User: The target is the abasic site processing protein from Colwelliaceae.

Target sequence: MCGRINVIDDPLCQLVSDVLGINFATESNPDLCPSQKVATIIQPGQFQQLNADWGLNTHWQSSLLINARAEQVASKPTFKDAFVHSRCLVPCSGWYEWKSVTTDNKAQKQKYLFSHSDNEPFYMAGILFNPESPQLVTLTTQARDHCNDYHHRMPVLIPKEEISAWFDTPSHQLNELMHNATTTTIKVAKVA

Starting minibinder: MPFRPSDAIALFDEAAKDPDLRDRMSNREFAIYILAKNSDDLSPEDKARLDELYRRFLALVERQ

Here is the predicted structure of the unmutated complex.
């Protein structure tokens, strides 16, 4: 359930600033949770930072909607207009997943950190809602390769070379970009 | 030169007069609107004016 993000400001802030040509600034939050503020990137012309609350409030359920499945985002009534008009990126250092393991004859949930093997940023795809009080929903896709050993979903990751395409490409042409990010640079480590 | 939130009102006021803008609706227009709404650079009165202009803009785009 891609619901926990790792944000470590050094070197994230400098690397994102260099890639985007902006002054990207966020404080470290090694355990960024739903409902918390998250730094996003939008493109009103040049790239700019906008902070948003992670999760969409709806009138039909009490829990936040924090993810949208990329396989369905273009057709789901809740998400389709935002996918056309309000795409963003979430620069981060990594994300967490939990996997059931057996330790000392007990079933437990083991926490794993997914990070870039070269300490470069990840750029998670997202969509924004409620301009008065911005709310973020991040996109997920089928986990691929070794990521699937831990959880069947993973965030949609946009390569830094494709950031302009994420914003400039018509939404109906984004399917390949959302599902084909490389996994060879994703390393996975146990967390206590 | 980054986009400044104070320019959003002028942009949407001019966009309402541009018949070609509806064919170029993109993430850019929402990004301008959401950035300005969340800026400290606009008074509450200016934010209310921005809401009205953005609503009129969307109505023109959807009418097509």

Every structure here is computed, and every binding outcome is inferred from those structures without measurement.

What do N27S, I32Y and L35A do to the binder?

Model: They are predicted to diminish binding sharply. All three lie in the binder's third helix, where Asn27 hydrogen-bonds to the backbone of target Ser86, Arg87 and Phe167, Ile32 rests on target Pro44, and Leu35 only grazes the surface. The variant has no reliable placement, perhaps because serine is too short for those bonds.

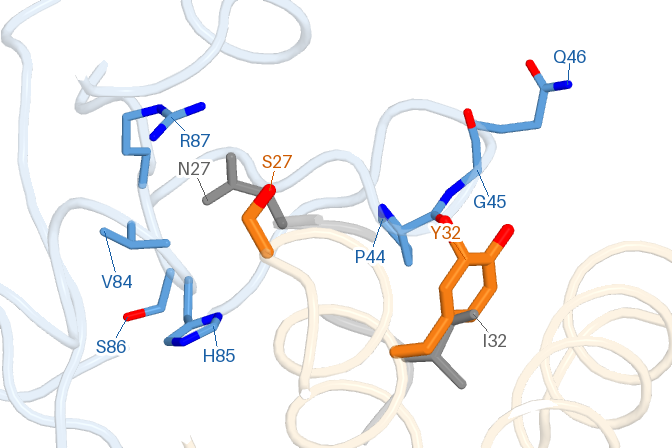
N27S and I32Y near target Pro44, Ser86 and Arg87, with old side chains gray, new ones orange and target residues blue. Here and below, any dashes link polar atoms that lie close in one sampled model; the description keeps to bonds found in a majority of the models.

User: What about A31S, I34L and N38Q?

Model: This variant is predicted to diminish binding. Ser31 loses alanine's contact with target Gln43, and Leu34 loses isoleucine's with target Pro134. Gln38 adds contacts with target Leu50 and the Glu132 backbone, but binder Arg28 loses its hydrogen bond to target Pro44. The starting sequence remains the working design.

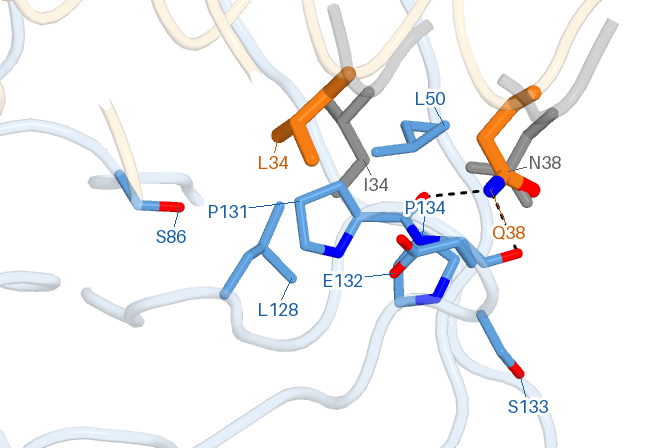
I34L and N38Q beside target Leu50, Leu128, Pro131 and Pro134.

User: And F3T, R28S and I32L?

Model: Together they are predicted to boost binding, and they become the working design. Thr3, in a loop, gives up phenylalanine's contacts with target Pro44 and Gln48. Ser28 drops arginine's hydrogen bond to the Pro44 backbone, while Leu32 still packs on that proline. Asp46 and Arg49, in the binder's fourth helix, now hydrogen-bond to target Gln48 and the Pro44 backbone, respectively. Smaller side chains may let that helix approach, though no single change can be credited.

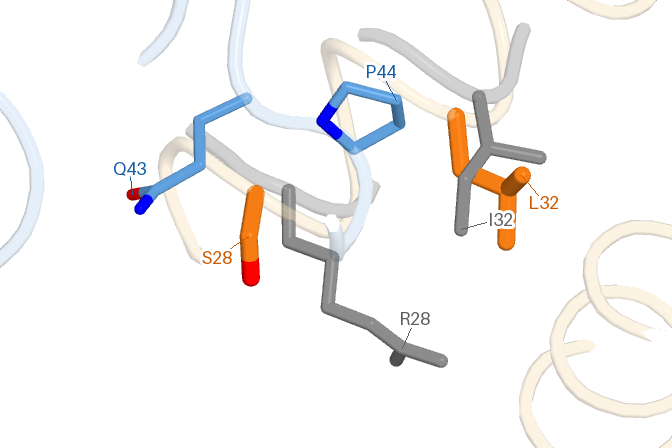
R28S and I32L beside target Gln43 and Pro44.

User: How do T3F, F30L and N38H fare?

Model: They are predicted to diminish binding greatly. Besides restoring Phe3, they remove binder Phe30's ring from target His85, Ser86 and Pro131, and replace Asn38, which hydrogen-bonds to the target Pro131 backbone. The model cannot position this variant with confidence.

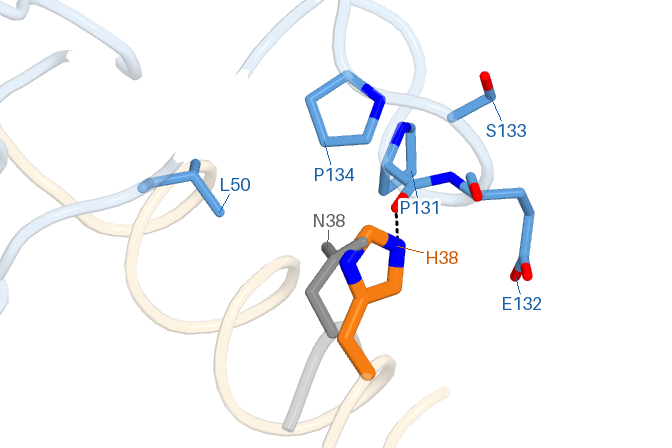
N38H near target Leu50, Pro131 and Pro134.

User: What happens with A31I and K37E?

Model: Binding is predicted to diminish steeply, and no dependable complex emerges. Binder Ala31 fits against target Ile42 and Pro44, where isoleucine may be too bulky. Binder Lys37 forms a salt bridge with target Glu132, which glutamate would likely repel.

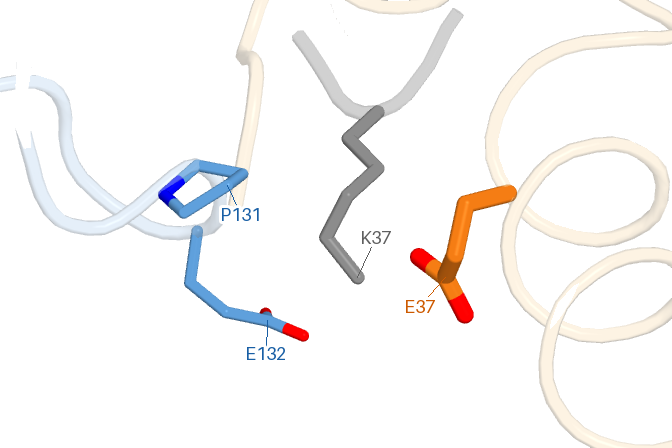
K37E, overlaid on the earlier design's pose, beside target Pro131 and Glu132.

User: What of F30Y, A31Y and K37I?

Model: These are predicted to diminish binding severely. They add a hydroxyl to binder Phe30, put a ring in Ala31's small space and remove Lys37's salt bridge. Crowding is plausible, but the docking is too uncertain to show it.

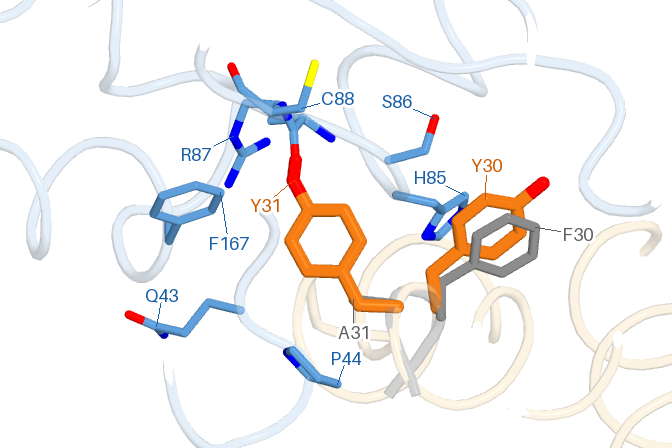
A31Y and F30Y near target Gln43, Pro44, His85 and Ser86.

User: And R22A with N38K?

Model: The pair is predicted to diminish binding substantially, leaving no trustworthy pose. In the working design, Arg22 of the second helix forms a salt bridge with target Asp81, which alanine cannot do. Lysine may also fit poorly where binder Asn38 meets target Leu50, Pro131 and Pro134.

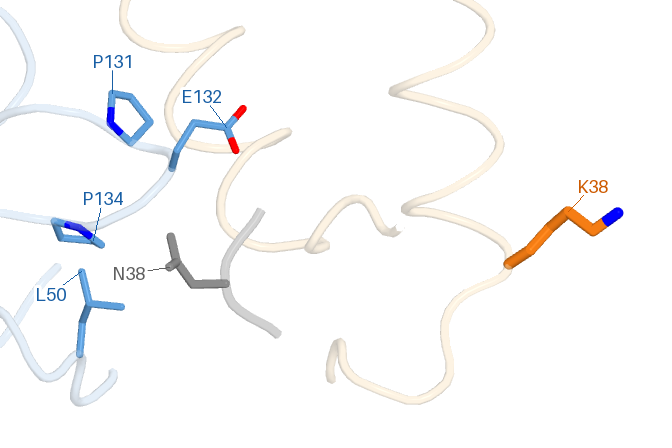
N38K, overlaid on the earlier design's pose, near target Leu50, Pro131 and Pro134.

User: What do A31L, E45D and R49I do?

Model: They are predicted to diminish binding heavily, and the placement becomes uncertain. Binder Glu45 only brushes target Gln46, so likelier causes are leucine crowding Ala31's site or the loss of Arg49's hydrogen bond to target Pro44.

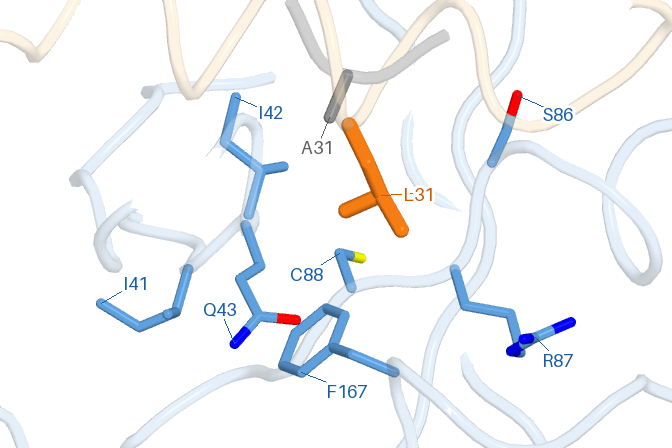
A31L, overlaid on the earlier design's pose, near target Ile42, Gln43 and Arg87.

User: How about S28Y, L32F and R49L?

Model: Again, binding is predicted to diminish sharply, without a reliable complex. All three binder positions lie around target Pro44. Two added rings may overfill that area, and leucine's side chain cannot supply Arg49's hydrogen bond.

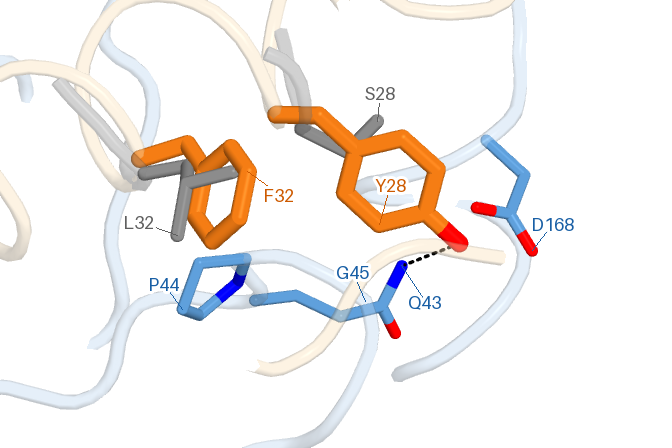
S28Y and L32F near target Gln43, Pro44 and Gly45.

User: And I34W with L35H?

Model: This variant is predicted to diminish binding greatly. Binder Ile34 touches target Pro131, and Leu35 touches target Pro44. A large indole and a polar imidazole may suit these nonpolar contacts poorly, but there is no convincing pose to inspect.

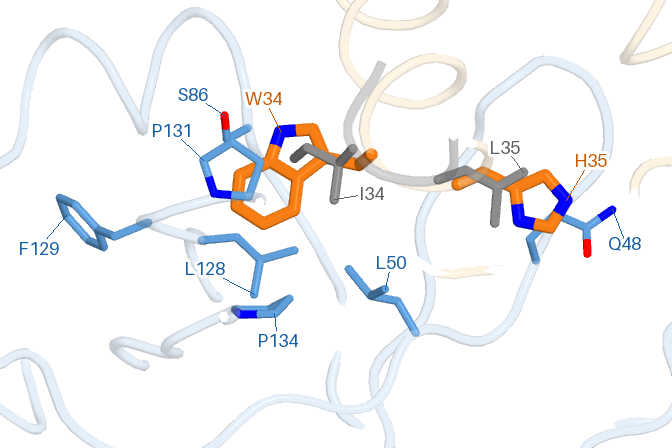
I34W and L35H near target Gln48, Leu50, Leu128 and Pro131.

User: What about R22I, N38I and R49V?

Model: They are predicted to diminish binding severely, with no settled placement. Nonpolar side chains replace the binder's polar links to target Asp81, Pro131 and Pro44, and their combined loss may explain the result.

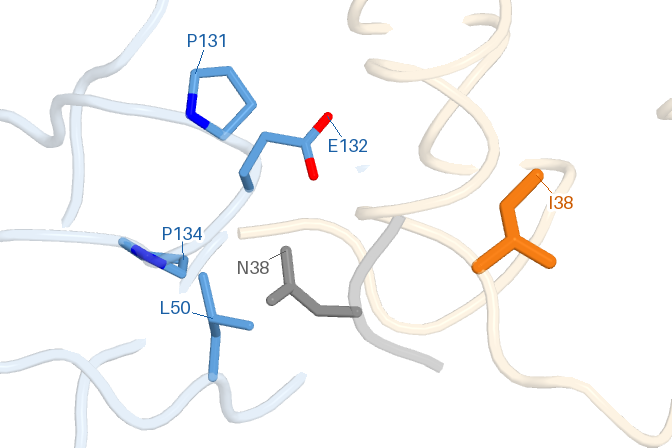
N38I, overlaid on the earlier design's pose, beside target Leu50, Pro131 and Pro134.

User: What happens with D23A and K37Y?

Model: These changes are predicted to boost binding and join the working design. Ala23 removes a negative charge near target Asp81, probably easing repulsion. Tyr37 gives up lysine's salt bridge but still packs on target Pro131 and Glu132, and aromatic rings often sit well against proline. Binder Ile34 also regains target Leu50 and Leu128, while Leu35 picks up target Ile42. Either change could account for the gain.

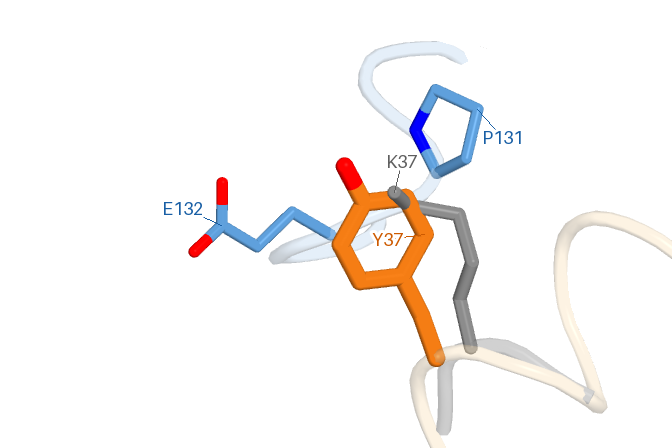
K37Y beside target Pro131 and Glu132.

User: How do F30A, I34V and L35I fare?

Model: They are predicted to diminish binding steeply. Alanine removes binder Phe30's ring, valine shortens Ile34's reach toward target Leu50 and Leu128, and isoleucine reshapes Leu35 against target Ile42 and Pro44. Lost nonpolar packing may be why no credible pose remains.

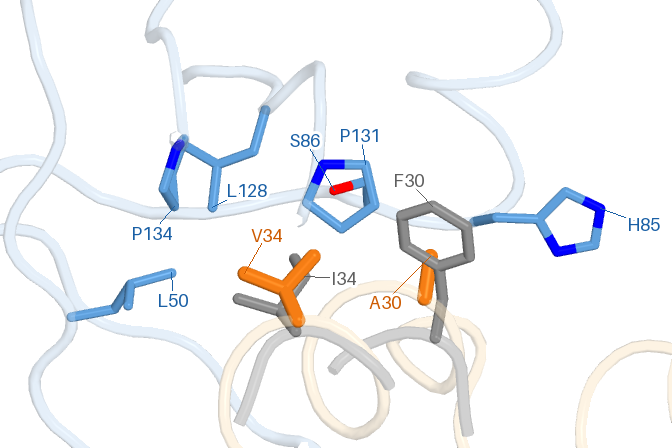
I34V and F30A near target Leu50, His85, Leu128 and Pro131.

User: And S28H with I34W?

Model: The pair is predicted to diminish binding greatly. His28 trades serine's contact with target Pro44 for hydrogen bonds to target Asp168 and the Gln43 backbone. Trp34 keeps isoleucine's partners, reaches further residues and hydrogen-bonds to target Ser86. However, binder Phe30 loses target Ser86 and Pro131. Tryptophan may displace it, though the contacts alone do not explain so large a drop.

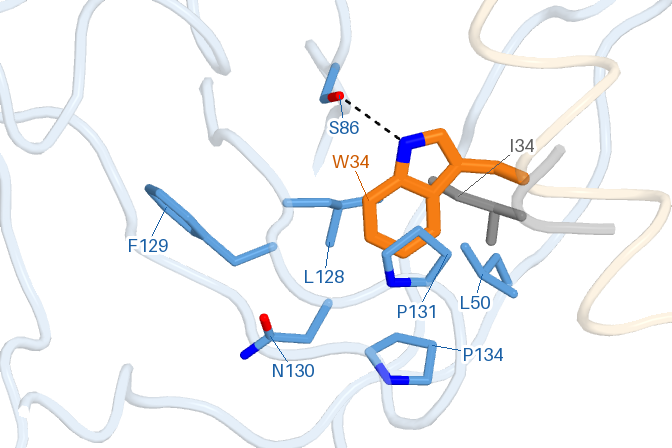
I34W among target Leu50, Ser86, Leu128 and Pro131.

User: What of N27A, S28W and A31K?

Model: Binding is predicted to diminish substantially, and the docking is unreliable. Alanine cannot make binder Asn27's hydrogen bonds to the backbone of target Ser86 and Arg87, while tryptophan and lysine may crowd target Pro44.

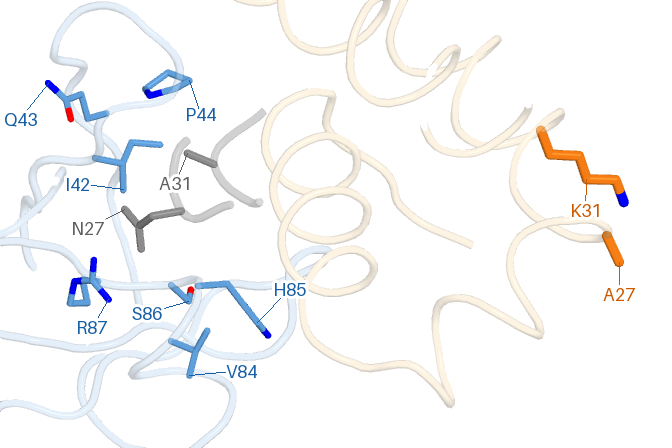
N27A and A31K, overlaid on the earlier design's pose, near target Ile42, Pro44, Ser86 and Arg87.

User: And N27F with S28A?

Model: They are predicted to diminish binding sharply, with no dependable pose. Ser28 to alanine is a modest change beside target Pro44, so replacing binder Asn27's hydrogen-bonding amide with a bulky ring is the likelier cause.

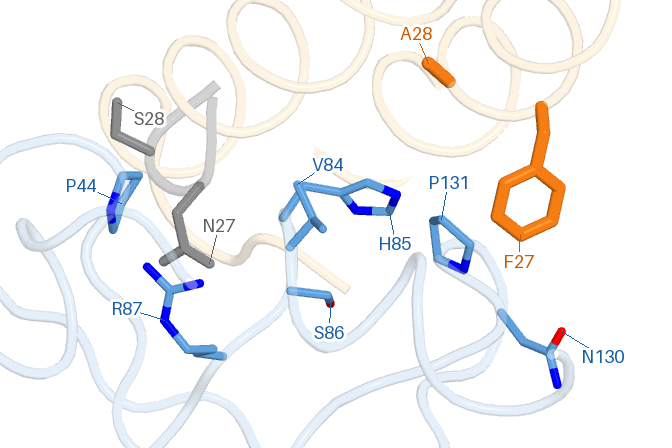
N27F and S28A, overlaid on the earlier design's pose, near target Pro44, His85, Ser86 and Arg87.

User: Which design is best overall, and what does this target want?

Model: The working design, carrying F3T, D23A, R28S, I32L and K37Y, is predicted to boost binding greatly over the start and has a confidently modelled interface.

Its sequence: MPTRPSDAIALFDEAAKDPDLRARMSNSEFALYILAYNSDDLSPEDKARLDELYRRFLALVERQ

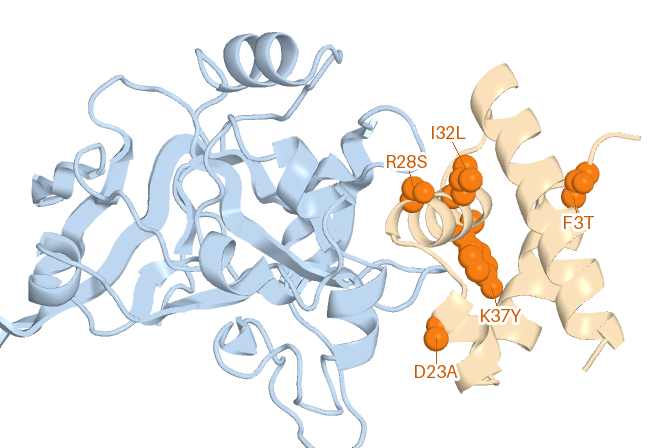
The whole final complex, with the target pale blue, the binder pale orange and side chains that differ from the start as orange spheres.

Since changes always come in groups, each position's preference is an inference. The predictions favor an interface carried by the binder's third helix, with Asn27 and Asn38 hydrogen-bonding to the target backbone at Ser86/Arg87 and Pro131. Between them, they favor binder Phe30 against target His85 and Pro131, and Ile34 against target Leu50 and Leu128. Around target Ile42 and Pro44, they favor small side chains at binder positions 28 and 31 and leucines at 32 and 35, with Tyr37 resting on target Pro131.

At the edges, the predictions favor binder Arg22 paired with target Asp81, neutral Ala23 nearby, and Asp46 and Arg49 hydrogen-bonding to target Gln48 and Pro44. They disfavor bulk at binder positions 28 and 31, tryptophan at 34, acidic side chains near target Asp81 or Glu132, and replacing Phe30 or either asparagine.